The target is a pyridoxamine 5'-phosphate oxidase family protein from Fundidesulfovibrio.

Target sequence: MMAYCPRTEAHMPIPDDMARLILTQGSGVLSTSADDVPHASLMSYAPEPDLTYIHMATPASTRKWANLGRNPRLALLVDDRCETREGTGPTSALTVGGTHVPVLDPQEKRRILDMLVARHPRLADFLSGEGMEVIRLKPSWMLHLSGPDRINFIDLQKK

Starting nanobody, numbered sequentially along the chain: EVQLQESGGGLVQAGGSLRLSCAASGSLSNYFYAGWYRQAPGKQREVVAVINGVGDGYYVDSVKGRFTISRDNAKNTVYLQMNSLKPEDTAVYYCNVRSADLKGTEEWGKGTLVTVSS

Structure prediction before any mutation:
């Protein structure tokens, strides 16, 4: 590894292996909660290329959306189990924790829905449905499990 | 199901402050998103600020740093503190609440006029 590399001001302190997992996988388990009652659901997602946000979408009439109105904290668990079923090595899993940031601008909402359709073309009809809301996860921490006992935690809000 | 009544509007000089209140006729405990919207003459209604169930406020860029949304569930009231007012802030301001139940109930107030003179 090089000791020094000049960088632009737009940077994220996310390790390359964590970023790669987010950027290469397309689905994960979303965890939400309200009143100490957890809820998990399988979600298709689309990350911003710089990982400042990870986007999902859901109808407004769902438990996950109701939970996010009461408690903006959420987590997304992503893994590569389909790749490891082909015998490529130990399973790697990444939990991305953070908060939901409401999307107020209608043009930004459409941009996000277009990103989701581009990454997941089979969702086009679903995402065009009435009452569709976008979830915008702002990561604040990540926990990476790679191999049987390798654990790496980062806090994206530490100075 | 609840009815909303805005108050606190009026005429104020640029640079001044106003506090808008939105009183609900019943409990807001099932309404986890609340917000303030505004409609200037000849323009479409636009979002100004929203607040979630844990009290986090979110703002459009044009008001960020000048406006603060808050809520008091014990009083069934949502507030908008407006500081450093500009003539561009002149509009009718509407309160909105949205339930987080599976019915998706949304309620709007009748609006309160804010006029900012230069």
């Amino acid at each position: 590894m090089m000791a020094y590399c000049p960088r632009t001001e737009a940077h994220m302190p996310i390790p390359d292996d964590m970023a790669r997992l987010i950027l290469t996988q397309g689905s994960g388990v979303l965890s939400t909660s309200a009143d100490d009652v957890p809820h998990a659901s399988l979600m298709s997602y689309a990350p911003e290329p710089d990982l400042t946000y990870i986007h999902m979408a859901t109808p407004a009439s769902t438990r996950k959306w109701a939970n996010l109105g009461r408690n903006p904290r959420l987590a997304l668990l992503v893994d590569d189990r389909c790749e490891t079923r082909e015998g490529t090595g130990p399973t790697s899993a990444l939990t991305v924790g953070g908060t939901h940031v409401p999307v107020l601008d209608p043009q930004e909402k459409r941009r996000i829905l277009d990103m989701l359709v581009a990454r997941h073309p089979r969702l086009a009809d679903f995402l065009s449905g009435e009452g569709m809301e976008v979830i915008r996860l702002k990561p604040s921490w990540m926990l990476h499990l790679s191999g049987p006992d390798r654990i790496n935690f980062i806090d994206l809000q530490k100075k | 199901e609840v009815q909303l009544q805005e108050s606190g509007g009026g005429l104020v000089q640029a640079g001044g402050s106003l506090r808008l209140s939105c009183a609900a006729s019943g409990s807001l405990s099932n309404y986890f998103y609340a917000g303030w919207y505004r409609q200037a003459p000849g323009k479409q209604r636009e979002v100004v600020a929203v607040i979630n169930g844990v009290g986090d406020g979110y703002y459009v860029d044009s008001v960020k740093g000048r406006f603060t949304i808050s809520r008091d569930n014990a009083k069934n009231t949502v507030y908008l503190q407006m500081n450093s007012l500009k003539p561009e802030d002149t509009a009718v301001y509407y309160c909105n609440v949205r339930s987080a139940d599976l019915k998706g109930t949304e309620e709007w107030g009748k609006g309160t006029l804010v006029t900012v003179s230069s």

All structures and effects on binding here are computed, not measured, and reflect how a structure prediction model rates each interface.

Trial 1 combines F32Q, G53L and Y58M. The binder's Phe32 rests against target Gly69 and Arg70, its Gly53 forms a backbone hydrogen bond with Gly69, and its Tyr58 lies over target Val101 and Pro102. The modelled interface deteriorates, and the variant cannot be placed reliably. Losing two aromatic rings or crowding a close backbone approach could each be responsible.

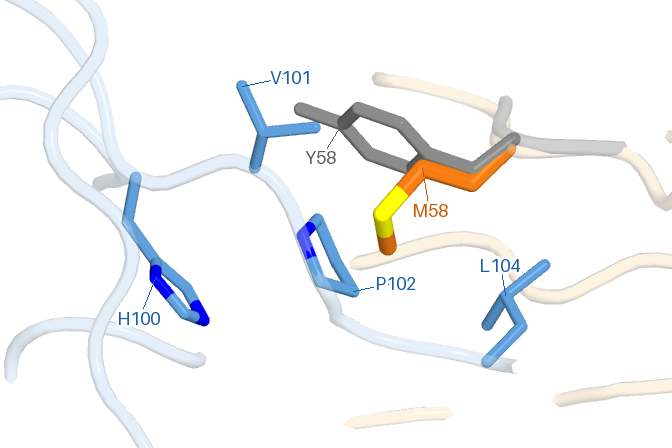
Y58M overlaid on the earlier pose near target Val101 and Pro102, with the old side chain gray, the new one orange and target residues blue. Each close-up shows one of several predicted models, with close polar atoms joined by dashes; the text goes by what most predictions agree on, which may be fewer bonds.

Trial 2 makes N30S and F32V in CDR1 and A100D in CDR3. Asn30 has no consistent partner, Phe32 meets target Gly69 and Arg70, and Ala100 grazes target Ala66. This design is superior by the score and becomes the running best. Ser30 brushes Arg70, Val32 keeps both of the ring's contacts, and Asp100 forms a salt bridge with Arg70. Charge pairing is a plausible contributor, though the three effects cannot be separated.

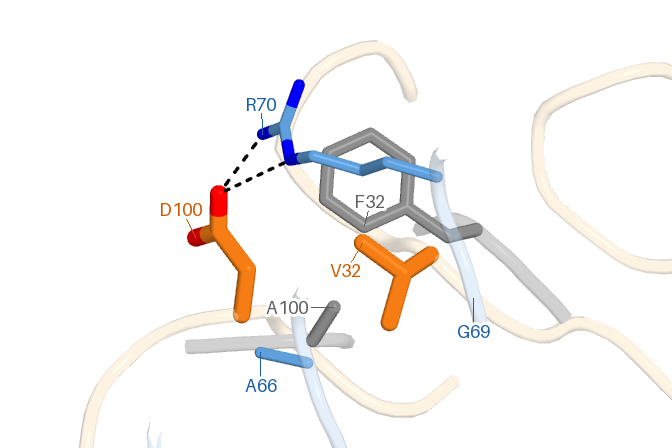
F32V and A100D beside target Ala66, Gly69 and Arg70.

Trial 3, S30D, puts an acid where the binder's serine lightly touches target Arg70. It is predicted to diminish binding, and no dependable pose emerges. A nearby arginine does not guarantee a useful salt bridge, perhaps because this one already pairs with the binder's Asp100.

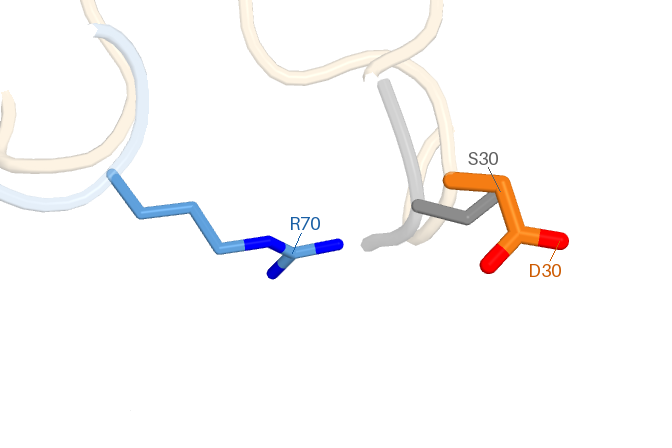
S30D next to target Arg70.

Trial 4 brings together Y33I, N52Q and G104N. The binder's Tyr33 contacts target Trp65 and Gly69 and hydrogen bonds to the Gly69 backbone. Its Asn52 skims Gly69 and Pro72, and its Gly104 just reaches target Ser61. The result is far inferior by the score. With placement uncertain and three loops altered, no single mutation can be blamed.

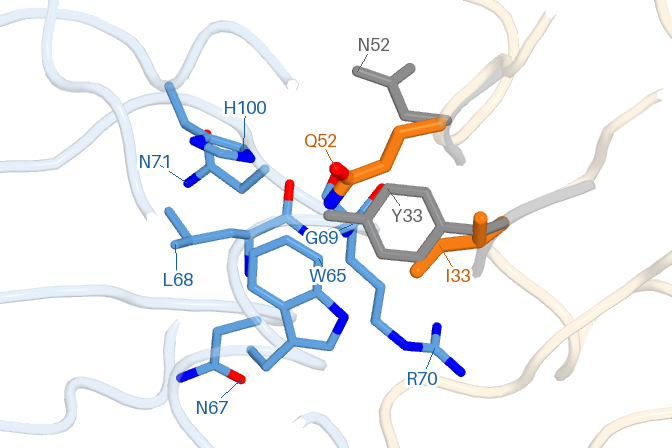
Y33I and N52Q overlaid on the earlier pose, with target Trp65, Gly69 and their neighbours.

Trial 5 tests G104L alone, at the CDR3 glycine that grazes target Ser61. The modelled interface deteriorates, leaving the binder's position unresolved. The loop may need glycine's backbone freedom, or may lack room for leucine.

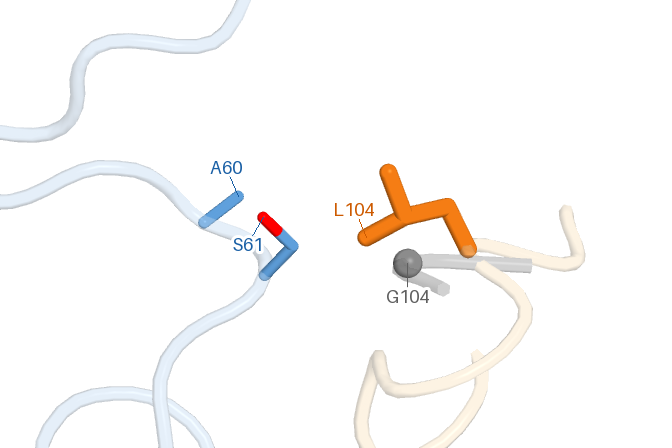
G104L near target Ala60 and Ser61.

Trial 6, Y33Q, replaces the CDR1 tyrosine that lies against target Trp65 and Gly69 and hydrogen bonds to the latter. The mutation is predicted to boost binding and is carried forward. Gln33 holds no lasting contact with the target, so the contacts do not explain the gain. Possibly removing the ring lets neighbouring residues settle better.

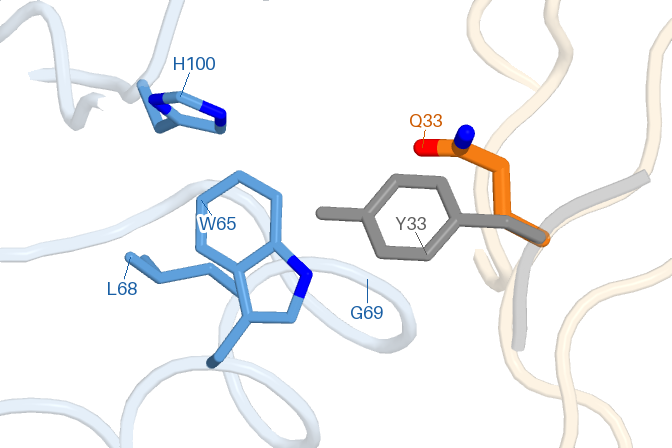
Y33Q with target Trp65, Leu68, Gly69 and His100.

Trial 7 makes R98Y in CDR3, where the arginine leans on target Trp65 in the running best. The modelled interface deteriorates sharply, with no trustworthy pose. In the starting design this arginine pairs with target Glu133, so the site may favor a flexible, positively charged side chain over a rigid ring.

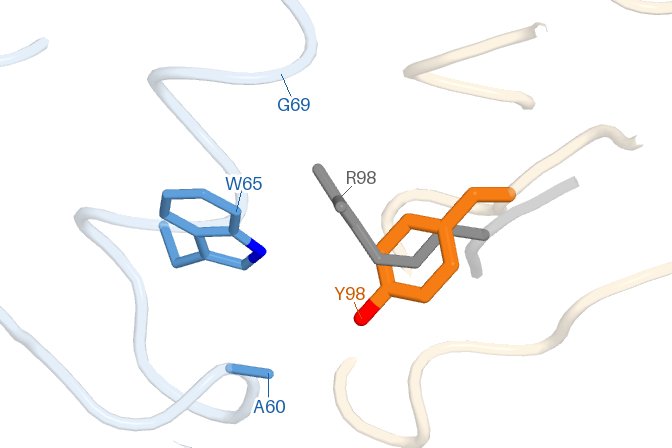
R98Y among target Ala60, Trp65 and Gly69.

Trial 8, A34L, enlarges a CDR1 residue that has no regular contact with the target. The variant is superior by the score and takes over as the running best. Leu34 also stays off the target, but the binder's Val32 gains a contact with target Ala66. The effect is probably indirect, with leucine filling space within the nanobody and adjusting how the loop sits.

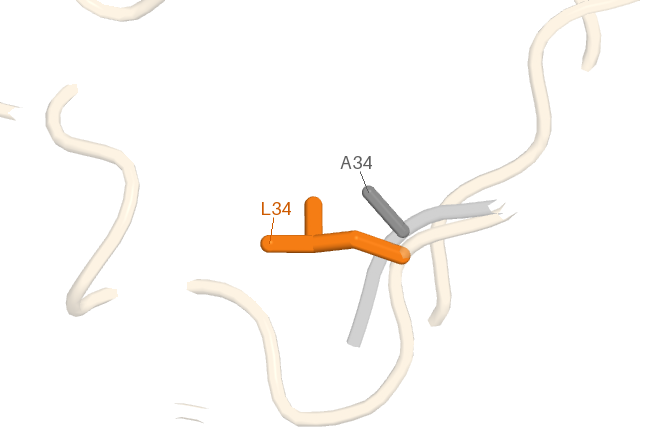
A34L, with no target residue close enough to be drawn.

Trial 9 introduces Y59K in CDR2, where the tyrosine only brushes target Leu104. Predicted binding is greatly diminished, and the model finds no convincing placement. So faint a contact hardly accounts for this, and the added positive charge may be the problem.

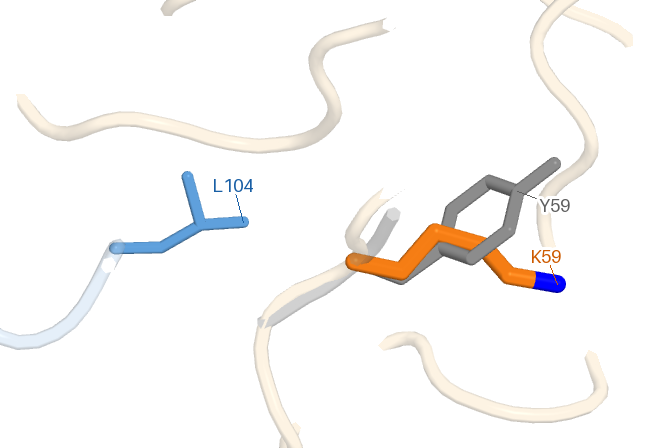
Y59K overlaid on the earlier pose beside target Leu104.

Trial 10 is N52Y, at the CDR2 asparagine that skims target Gly69 and Pro72. By the score it is far inferior, and its pose is uncertain. A large ring could disturb the adjacent backbone hydrogen bond between binder Gly53 and target Gly69.

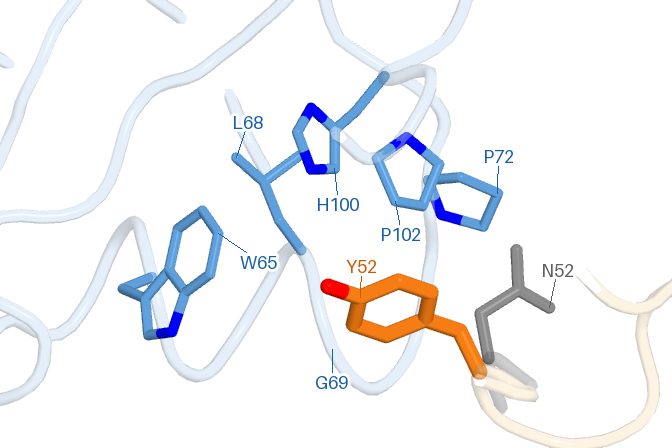
N52Y with target Trp65, Gly69, Pro72 and Pro102.

Trial 11 tries N52I, placing a more compact, nonpolar residue at that same light contact with Gly69 and Pro72. The modelled interface deteriorates severely and again lacks a reliable pose. Ring bulk therefore cannot be the whole story. Asparagine's small polar amide may help shape the CDR2 turn.

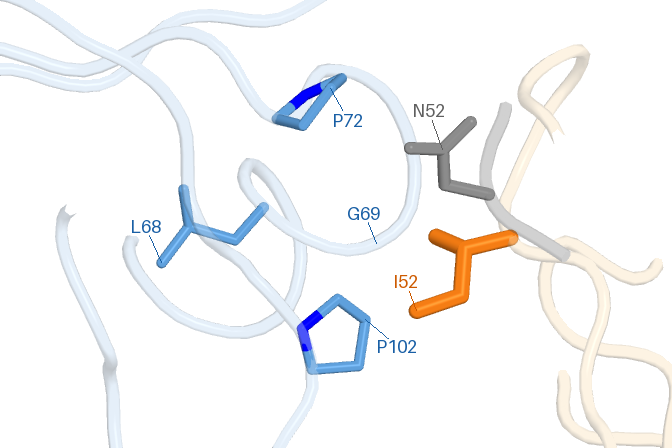
N52I near target Leu68, Gly69, Pro72 and Pro102.

Trial 12 combines N52G, Y59H and D100N. The binder's Asn52 and Tyr59 make glancing contacts, with target Gly69 and Pro72 and with Leu104 respectively, while its Asp100 now bridges both target Arg63 and Arg70. The combination is predicted to diminish binding substantially, and no firm pose results. Neutralizing the aspartate would forfeit both salt bridges, but the other mutations also hit sensitive positions.

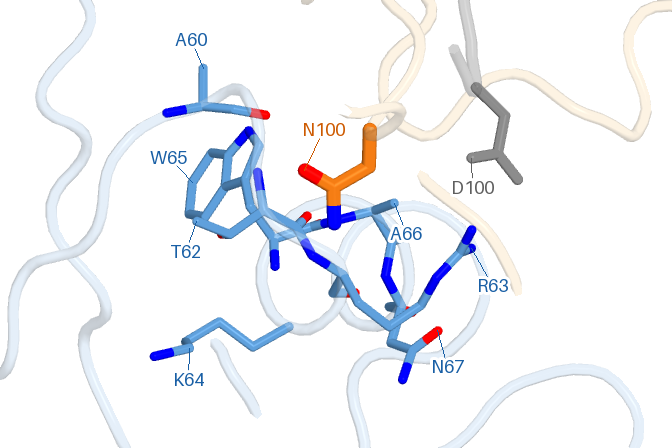
D100N overlaid on the earlier pose near target Arg63, Trp65 and Ala66.

Trial 13, Y59E, swaps the tyrosine at the edge of target Leu104 for an acid. The modelled interface is essentially unchanged, and the running best keeps tyrosine. Glu59 makes the same faint contact. The ring thus seems dispensable, which supports the idea that lysine's charge mattered more than the loss of tyrosine.

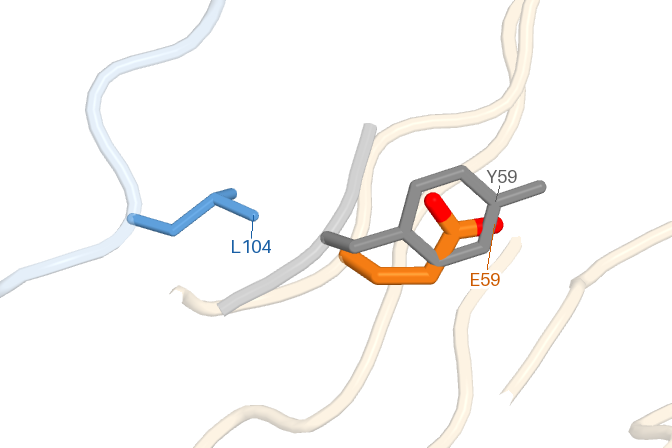
Y59E beside target Leu104.

Trial 14 makes S29A in CDR1, where the serine's backbone hydrogen bonds to target Arg70. The variant is inferior by the score. That bond survives, and the binder's Leu102 even gains contact with target Thr62, so the contacts leave the decline unexplained. The hydroxyl may help organize the loop.

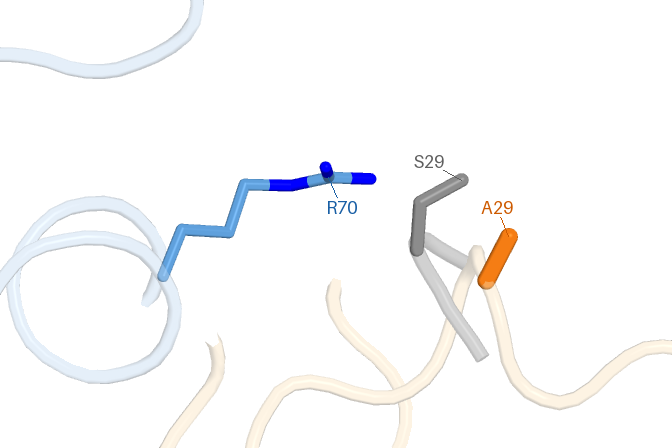
S29A next to target Arg70.

Trial 15, V32F, restores the original phenylalanine where the binder's valine touches target Ala66. The modelled interface deteriorates. Phe32 reaches target Trp65, Ala66, Gly69 and Arg70, but broader contact need not mean a better fit. In this background, the compact valine probably lets CDR1 sit more comfortably against the helix.

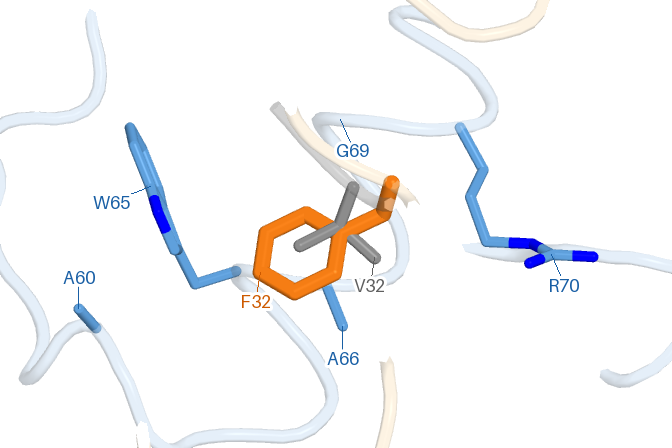
V32F against target Trp65, Ala66, Gly69 and Arg70.

Trial 16 combines S29N, S30T and V54T. The binder's Ser29 hydrogen bonds through its backbone to target Arg70, Ser30 grazes that arginine, and Val54 rests on target Pro72. A large drop in binding is predicted. All three replacements keep those contacts, yet Val32 loses target Ala66 and Asp100 loses its salt bridge to Arg63. This suggests a shift across the interface, which cannot be assigned to one mutation.

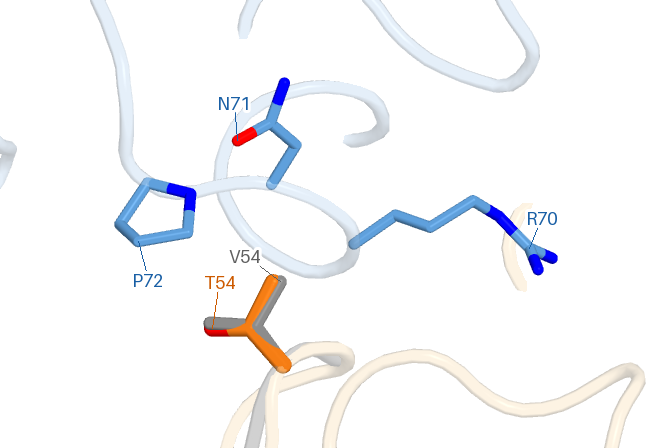
V54T with target Arg70, Asn71 and Pro72.

The best design overall comes from trial 8 and carries N30S, F32V, Y33Q, A34L and A100D. It is far superior to the start by the score, although its predicted interface is only moderately confident.

Final sequence: EVQLQESGGGLVQAGGSLRLSCAASGSLSSYVQLGWYRQAPGKQREVVAVINGVGDGYYVDSVKGRFTISRDNAKNTVYLQMNSLKPEDTAVYYCNVRSDDLKGTEEWGKGTLVTVSS

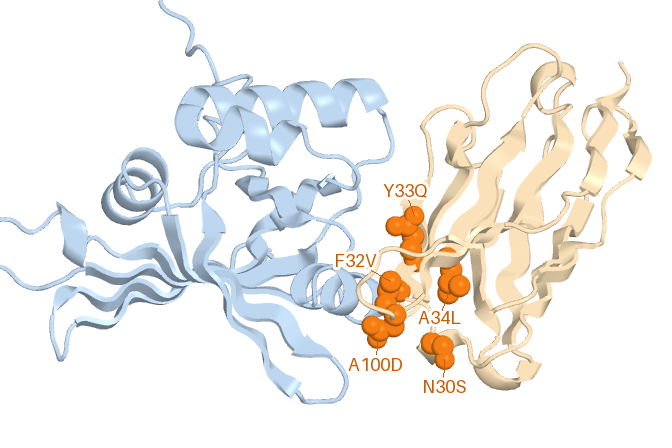
The final complex, with the target pale blue, the binder pale orange and side chains that differ from the start as orange spheres.

Against this target, the predictions favor complementary charges in CDR3: an aspartate at binder position 100 to pair with target Arg63 and Arg70, and an arginine at 98 to reach Glu133 and touch Ala60. The binder's Leu102 adds contact with Arg63. Along the same target helix, a compact valine at 32 suits Ala66, while the backbones of binder Ser29 and Gly53 hydrogen bond to Arg70 and Gly69.

The nonpolar part of the site is met by binder Val47, Val50, Tyr58 and Val60, which cover target Val101, Pro102 and Leu104, and by Val54 on Pro72. None of these binder residues is varied alone, so their importance is inferred from the structure.

Residues with little direct contact matter too. The predictions prefer glutamine to tyrosine at binder position 33 and leucine to alanine at 34, and they favor keeping Ser29, Asn52 and Gly104. They disfavor aromatic rings at 32, 33, 52 and 98, isoleucine at 52, aspartate at 30 and lysine at 59, where glutamate is tolerated.